# Design review of a minibinder against ribosomal protein bS16

The target was small ribosomal subunit protein bS16 from Gammaproteobacteria.

Target sequence: MVTIRLSRGGSKKNPFYQIVVADIRSKRDGRYIERLGFYNPTAKGGEIPLRIDRERADYWISQGAQPTDRAKQLLKQAASEAVAA

Starting binder sequence: SLRDRLYDLAERVIDRAEEVLDEMEERGESETPAYIRLFFGSMEIVRDIHRLADRYLGEVERRLERLVEGGLSADEFVEEFDRLVRRIRRLIRQ

This is the structural model for those sequences.
Amino acid sequence: MVTIRLSRGGSKKNPFYQIVVADIRSKRDGRYIERLGFYNPTAKGGEIPLRIDRERADYWISQGAQPTDRAKQLLKQAASEAVAA
Amino acid sequence: SLRDRLYDLAERVIDRAEEVLDEMEERGESETPAYIRLFFGSMEIVRDIHRLADRYLGEVERRLERLVEGGLSADEFVEEFDRLVRRIRRLIRQ
Repeated sequence: MVTIRLSRGGSKKNPFYQIVVADIRSKRDGRYIERLGFYNPTAKGGEIPLRIDRERADYWISQGAQPTDRAKQLLKQAASEAVAA
Repeated sequence: SLRDRLYDLAERVIDRAEEVLDEMEERGESETPAYIRLFFGSMEIVRDIHRLADRYLGEVERRLERLVEGGLSADEFVEEFDRLVRRIRRLIRQ
């Protein structure tokens, strides 16, 4: 079973989150099938804090991938920012 | 350092927040305002700590380093020391 989930990385002072497609048995260990994007809460200046490849996300969802509740929140946030741009 | 301790504590809080988010999800609460606040807040707490530290501690730290590292004449030292004391006292009064 394939899921879309968050993977926390970075460092204590600079946390970084990836949005990834993974097998549900492969927990957050960094093993994933495809990276869809990222959320960088410590982004500065002109850095983009949130980016998700919508086409790839939609593809995997169409193939039966199940987004976690947290991934859904970031997907909603990214869609909202795309409309405002 | 004090900042390092804050970041260590923040990481532990984030770990606990992820457990709480798991529990809320199991209870069907993933669309509640509390869940959304915890989710985004936990992802952003380190950024907020940076902002807090920079606002209140950054100038004090820079001035202390200048006074310690030397290279100041006696008059320059007195001036910089007075600026430091005034800054600290303003922060206390906030």

All structures and outcomes below are predictions from a structural model, plausible but never checked by experiment.

1. The first mutant was D8T+E18L+R47M. In the binder's first helix, Asp8 formed a salt bridge with target Lys12, and Glu18 engaged target Arg8 and Arg70. Arg47, in its second helix, rested on target Pro41. Set against the starting design, this variant was predicted to bind much more weakly. No reliable bound structure emerged. Removing two acids that faced basic residues may have been costly, but the three mutations could not be separated.

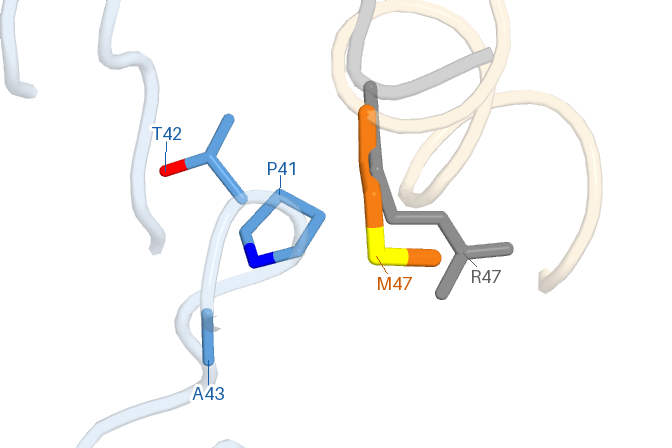
R47M beside target Pro41, Thr42 and Ala43, with the old side chain in gray, the new one in orange and target residues in blue. Only one of the repeated predictions is pictured each time, with dashes for its possible hydrogen bonds; the discussion ignores those that don't recur across predictions.

2. E11D shortened a first-helix acid that lay against target Lys12. Introduced into the binder, it left the predicted affinity about the same and was not kept. Asp11 still met Lys12, and binder Asp22 gained a salt bridge with target Arg28. Either acid seemed adequate beside the lysine.

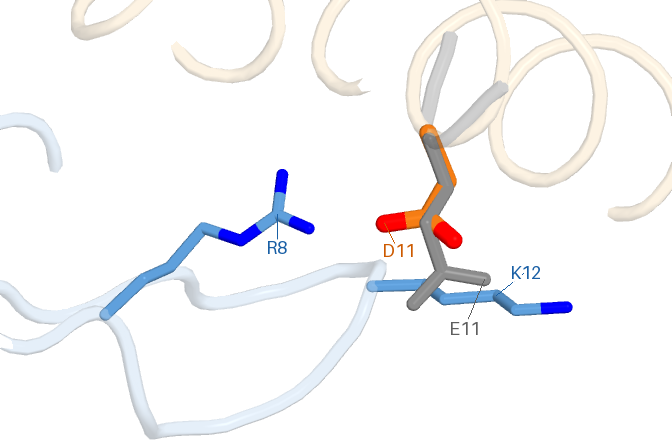
E11D with target Arg8 and Lys12.

3. R47V replaced the long, charged side chain on target Pro41 with a small, branched one. In the model, this mutant looked like a large improvement, and it became the running best. Val47 touched both Pro41 and Thr42 of the target, while binder Ile14 largely slipped off target Arg8. A closer fit to the Pro41 and Thr42 loop probably contributed.

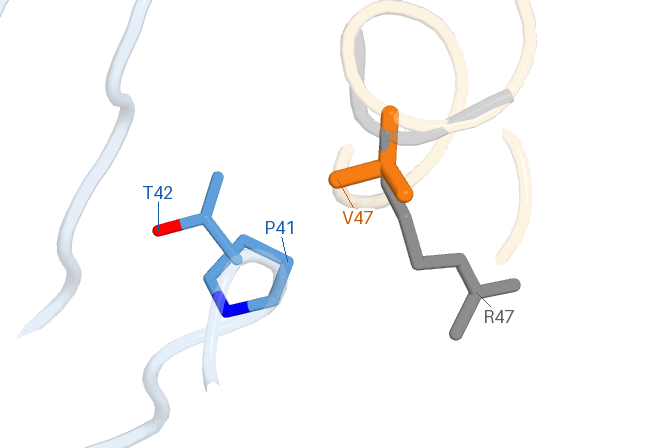
R47V with target Pro41 and Thr42.

4. Next came I14W+V47R+A74P. Binder Ile14, in the first helix, only grazed target Arg8, Val47 sat on target Pro41 and Thr42, and Ala74, in the fourth helix, had no lasting contact. The combination sharply worsened predicted binding. Trp14 reached target Arg8, Pro15 and Tyr17, but Arg47 merely brushed Thr42, and binder Glu44 lost its hydrogen bond to target Tyr39. Pro74 stayed off the target, though proline can disrupt a helix. Any of the three could have contributed.

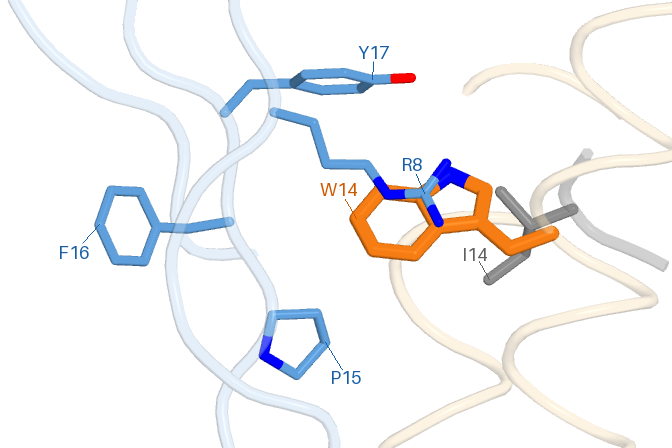
I14W with target Arg8, Pro15, Phe16 and Tyr17.

5. F39L+V46T+A53H changed two second-helix residues and one in a loop. Binder Phe39 lay against target Leu6, Arg70, Gln73 and Leu74, Val46 met target Lys13 and Pro15, and Ala53 had no steady partner. The set amounted to a neutral change in predicted binding and was dropped. Leu39 retained only Arg70 and Gln73, Thr46 kept valine's contacts, and His53 stayed clear. Threonine's similar shape probably suited the site, and binder Ile14 settling back on target Arg8 may have offset the losses.

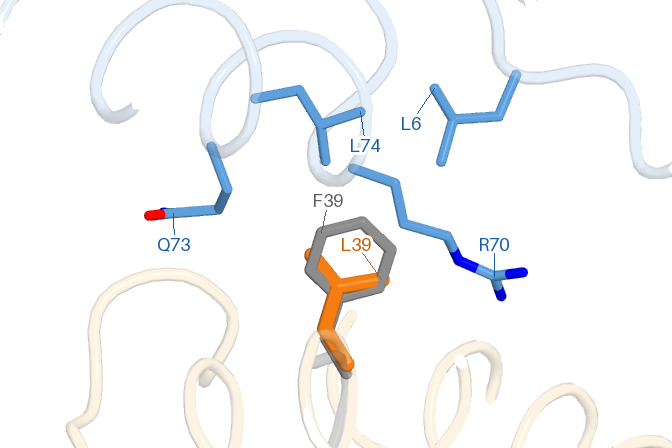
F39L with target Leu6, Arg70, Gln73 and Leu74.

6. I14W was then tried alone, enlarging the binder residue at the edge of target Arg8. Set against the running best, the variant was predicted to be a far weaker binder. Trp14 contacted target Arg8, Pro15 and Tyr17 and hydrogen-bonded to Tyr17. However, binder Tyr7, Ile36 and Glu44 lost their links to target Lys12, Gln73 and Tyr39, respectively. The bulky ring probably shifted both helices, gaining local contacts at the expense of the wider fit.

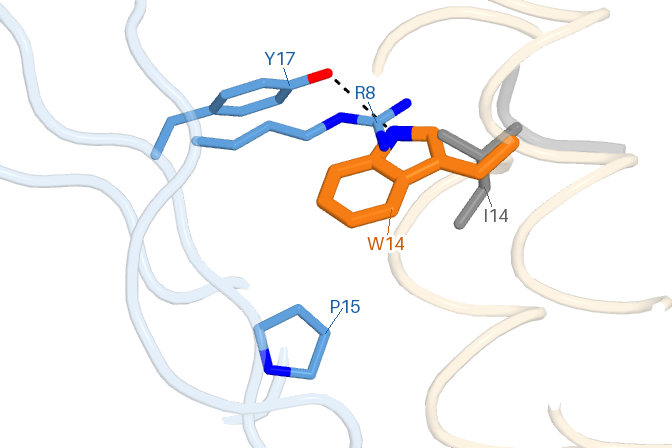
I14W with target Arg8, Pro15 and Tyr17.

7. I14M+E25D+F39M altered binder Ile14 near target Arg8, Phe39 on the patch around target Leu6 and Leu74, and first-helix Glu25, which paired with target Arg70 close to the like-charged Asp69. These mutations gave a severely compromised predicted affinity. The model could not place the binder with confidence. A shorter acid might have missed Arg70, and flexible methionines might have fitted less snugly, but no single cause was established.

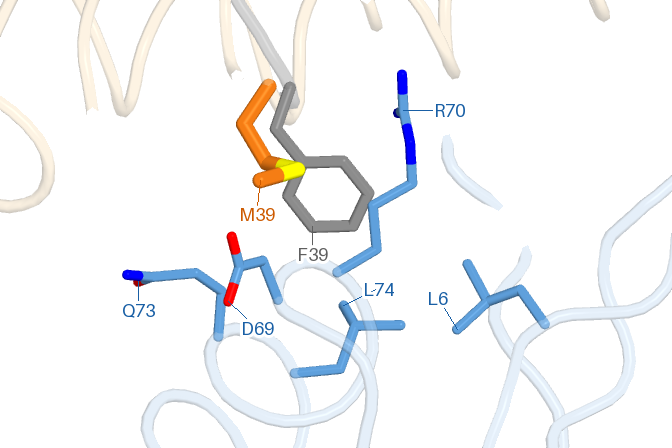
F39M with target Leu6, Asp69, Arg70, Gln73 and Leu74.

8. In L21F+E31K+I36A, the original binder residues all faced one target helix: Leu21 touched Arg70, Glu31 reached from a loop to pair with Lys76, and Ile36 touched Gln73. This mutant looked like a large step backward in predicted binding. It had no dependable docked position. Placing lysine opposite Lys76 and trimming the side chain on Gln73 were both plausible liabilities.

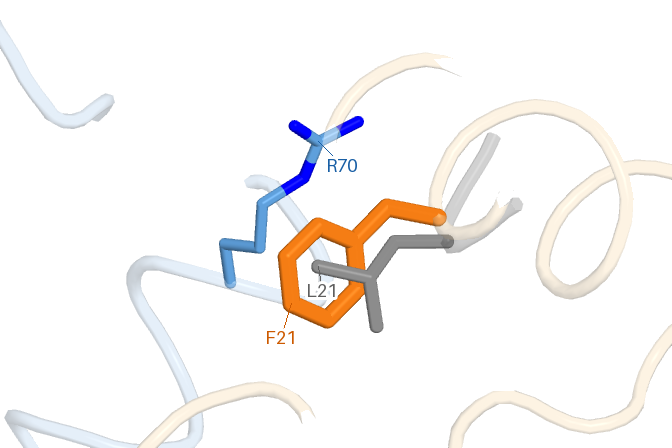
L21F with target Arg70.

9. V46E put an acid where the binder's valine met target Lys13 and Pro15. On its own, it greatly worsened predicted binding. No convincing complex was found. Although the target's nearby lysines might seem to invite an acid, the position probably lay too tight against Pro15 for a longer, charged group that needs water around it.

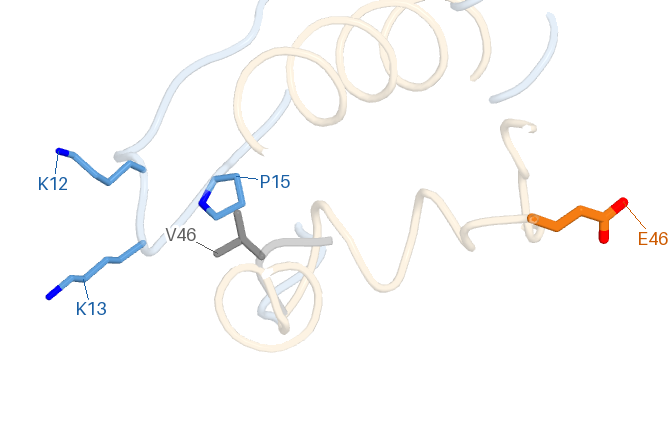
V46E laid onto the earlier design's pose, with target Lys12, Lys13 and Pro15.

10. E11H+S30Q+E44I changed three polar binder residues. Glu11 lay on target Lys12, loop residue Ser30 hydrogen-bonded to target Asp69 and Gln73, and second-helix Glu44 hydrogen-bonded to target Tyr39. The result was a major downgrade to predicted binding. His11 now met target Lys44, Gln30 had no stable contact, and Ile44 only skimmed target Gln77. Binder His50 also left target Lys13. The changed partners suggested that the binder had moved after losing its polar anchors.

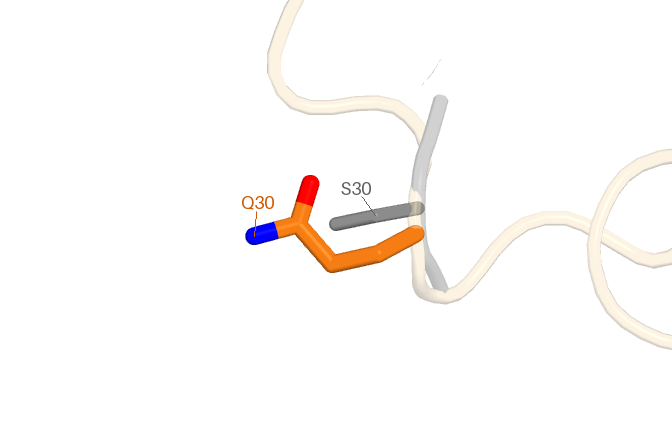
S30Q, with the old binder laid onto the new pose and no target residue near enough to draw.

11. V46A trimmed the binder side chain on target Lys13 and Pro15. Against the running best, the variant was predicted to be a roughly equivalent binder and was not adopted. Ala46 kept only Pro15, and binder Asp15 and Glu18 lost their salt bridges to target Arg8. A methyl group was apparently enough here, though the contacts did not explain why those losses cost so little.

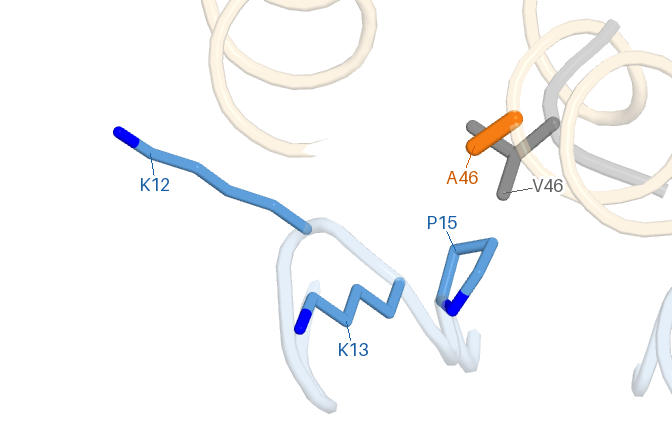
V46A with target Lys12, Lys13 and Pro15.

12. I14L+E25Q+V46L affected binder Ile14 beside target Arg8, Glu25 in its salt bridge with target Arg70, and Val46 on target Lys13 and Pro15. Together they left the predicted affinity badly compromised. The binding mode was unresolved. Glutamine removed the charge facing Arg70, and leucine may have crowded Pro15, but neither was tested alone.

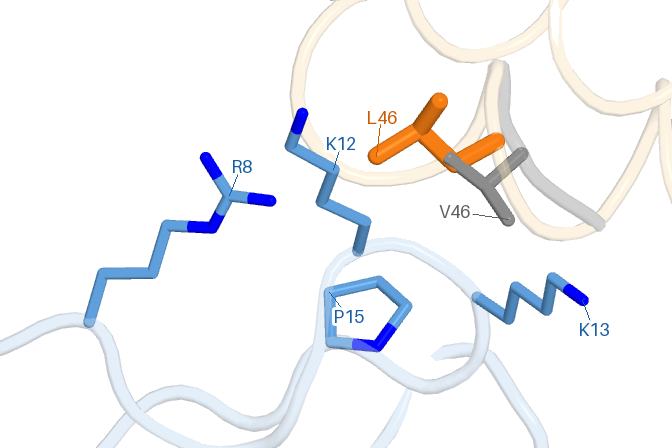
V46L with target Arg8, Lys12, Lys13 and Pro15.

13. D4K+E18D+L21F lay entirely in the binder's first helix. Asp4 paired with target Lys13, Glu18 paired with target Arg8 and made a backbone hydrogen bond with Arg70, and Leu21 touched Arg70. The mutant looked like a step backward in the model. Lys4 had no regular partner, Asp18 formed a salt bridge with Arg70 instead of Arg8, and Phe21 stayed on Arg70. Reversing the charge opposite Lys13 was one likely cost, though binder Tyr7 and Ile36 also lost contacts.

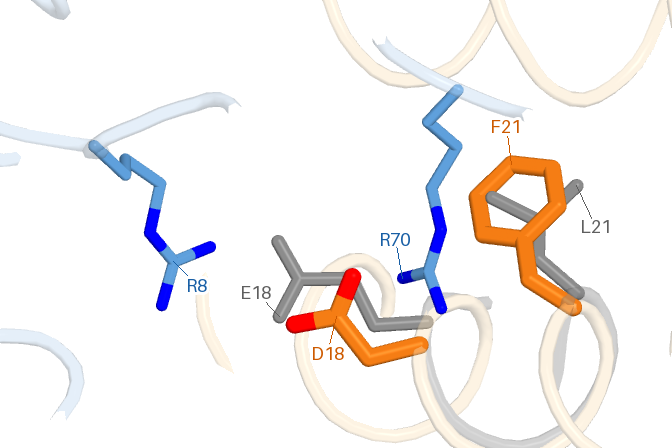
E18D+L21F with target Arg8 and Arg70.

14. D8K+S30A+M43W replaced binder Asp8, paired with target Lys12, Ser30, bonded to target Asp69 and Gln73, and second-helix Met43, nestled against target Tyr17 and Tyr39. This combination greatly worsened predicted binding. The model settled on no trustworthy arrangement. Repulsion from Lys12, loss of the serine hydroxyl and crowding between the tyrosines were all possible causes.

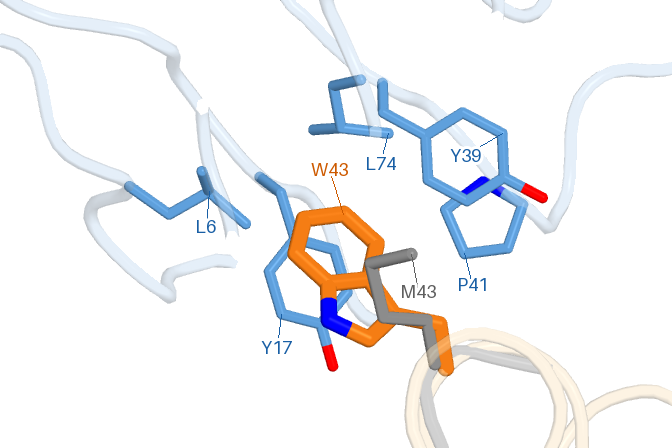
M43W laid onto the earlier design's pose, with target Leu6, Tyr17, Tyr39, Pro41 and Leu74.

15. E11D+V46A+V47R changed binder Glu11 on target Lys12, Val46 on target Lys13 and Pro15, and Val47 on target Pro41 and Thr42. The set was an upgrade to predicted binding and became the running best. Asp11 kept Lys12, Ala46 kept Pro15, and the restored Arg47 touched both Pro41 and Thr42. Binder His50 gained a hydrogen bond to target Asn14 and a contact with Thr42, and Ile14 returned to target Arg8. E11D and V46A had each been neutral alone, and valine had earlier outperformed arginine at 47, so the gain seemed to depend on the combination. The smaller side chains may have let the binder sit closer.

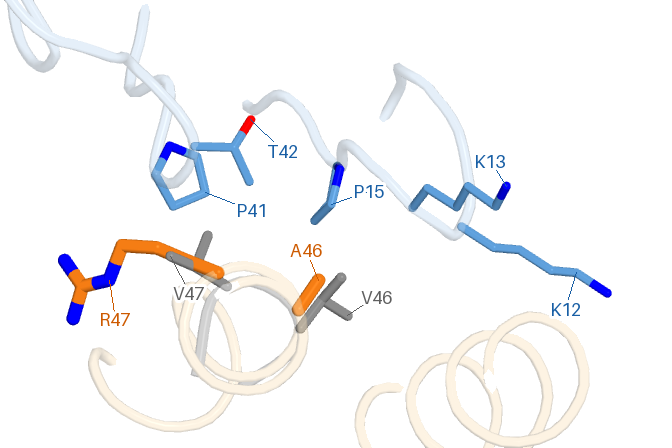
V46A+V47R with target Lys12, Lys13, Pro15, Pro41 and Thr42.

16. Y35W enlarged a second-helix binder residue that only lightly touched target Asp69, Arg70 and Gln73. Set against the running best, the variant was predicted to bind about equally well and was not kept. Trp35 leaned more firmly on all three, but binder Ser30 lost its backbone hydrogen bond with Gln73 and Ile36 lost contact with it. The gains and losses probably cancelled.

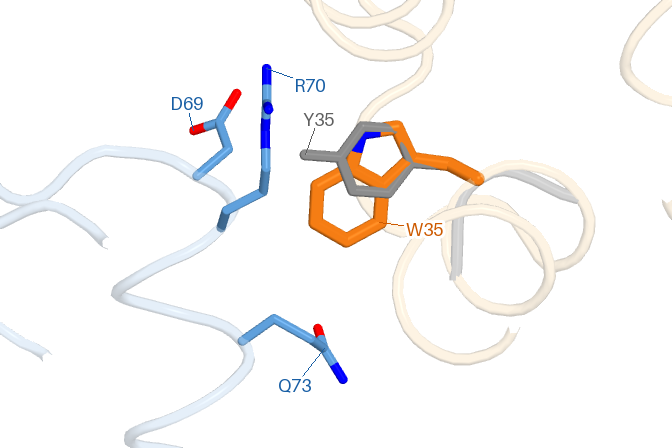
Y35W with target Asp69, Arg70 and Gln73.

The overall best was mutant 15, which differed from the start only by E11D+V46A because position 47 had returned to arginine. It was predicted to bind far better than the starting design, with a confidently modelled interface.

Final binder sequence: SLRDRLYDLADRVIDRAEEVLDEMEERGESETPAYIRLFFGSMEIARDIHRLADRYLGEVERRLERLVEGGLSADEFVEEFDRLVRRIRRLIRQ

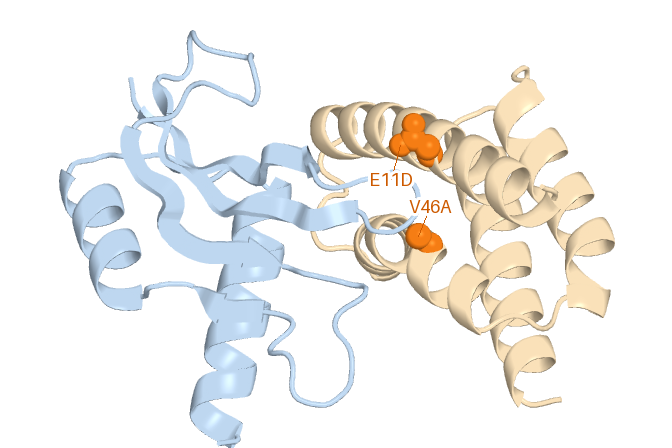
The final complex, with the target in pale blue, the binder in pale orange and side chains that differ from the start as orange spheres.

The predictions favored a binder with acids facing the target's basic residues: Asp8 and Asp11 at target Lys12, Asp15 at Arg8, Asp22 and Glu25 at Arg70, and Glu31 at Lys76. Binder Ser30, Glu44 and His50 supplied hydrogen bonds to target Asp69, Tyr39 and the Lys13 and Asn14 loop, respectively. Mutants that removed or reversed these charges, or replaced Ser30 or Glu44, fared worse, although each carried several mutations.

The binder's second helix carried most of the nonpolar contact, with Phe39 and Phe40 around target Gln73 and Leu74, and Met43 against target Tyr17 and Tyr39. Leucine was tolerated at 39 in one combination. The model favored a small, uncharged residue at binder position 46, over target Pro15, and a residue at 47 that reached both target Pro41 and Thr42, whether valine or, in the right context, arginine. The clearest things to avoid were glutamate at 46 and tryptophan at 14, where isoleucine sufficed. Larger aromatic side chains added local contacts without improving predicted binding.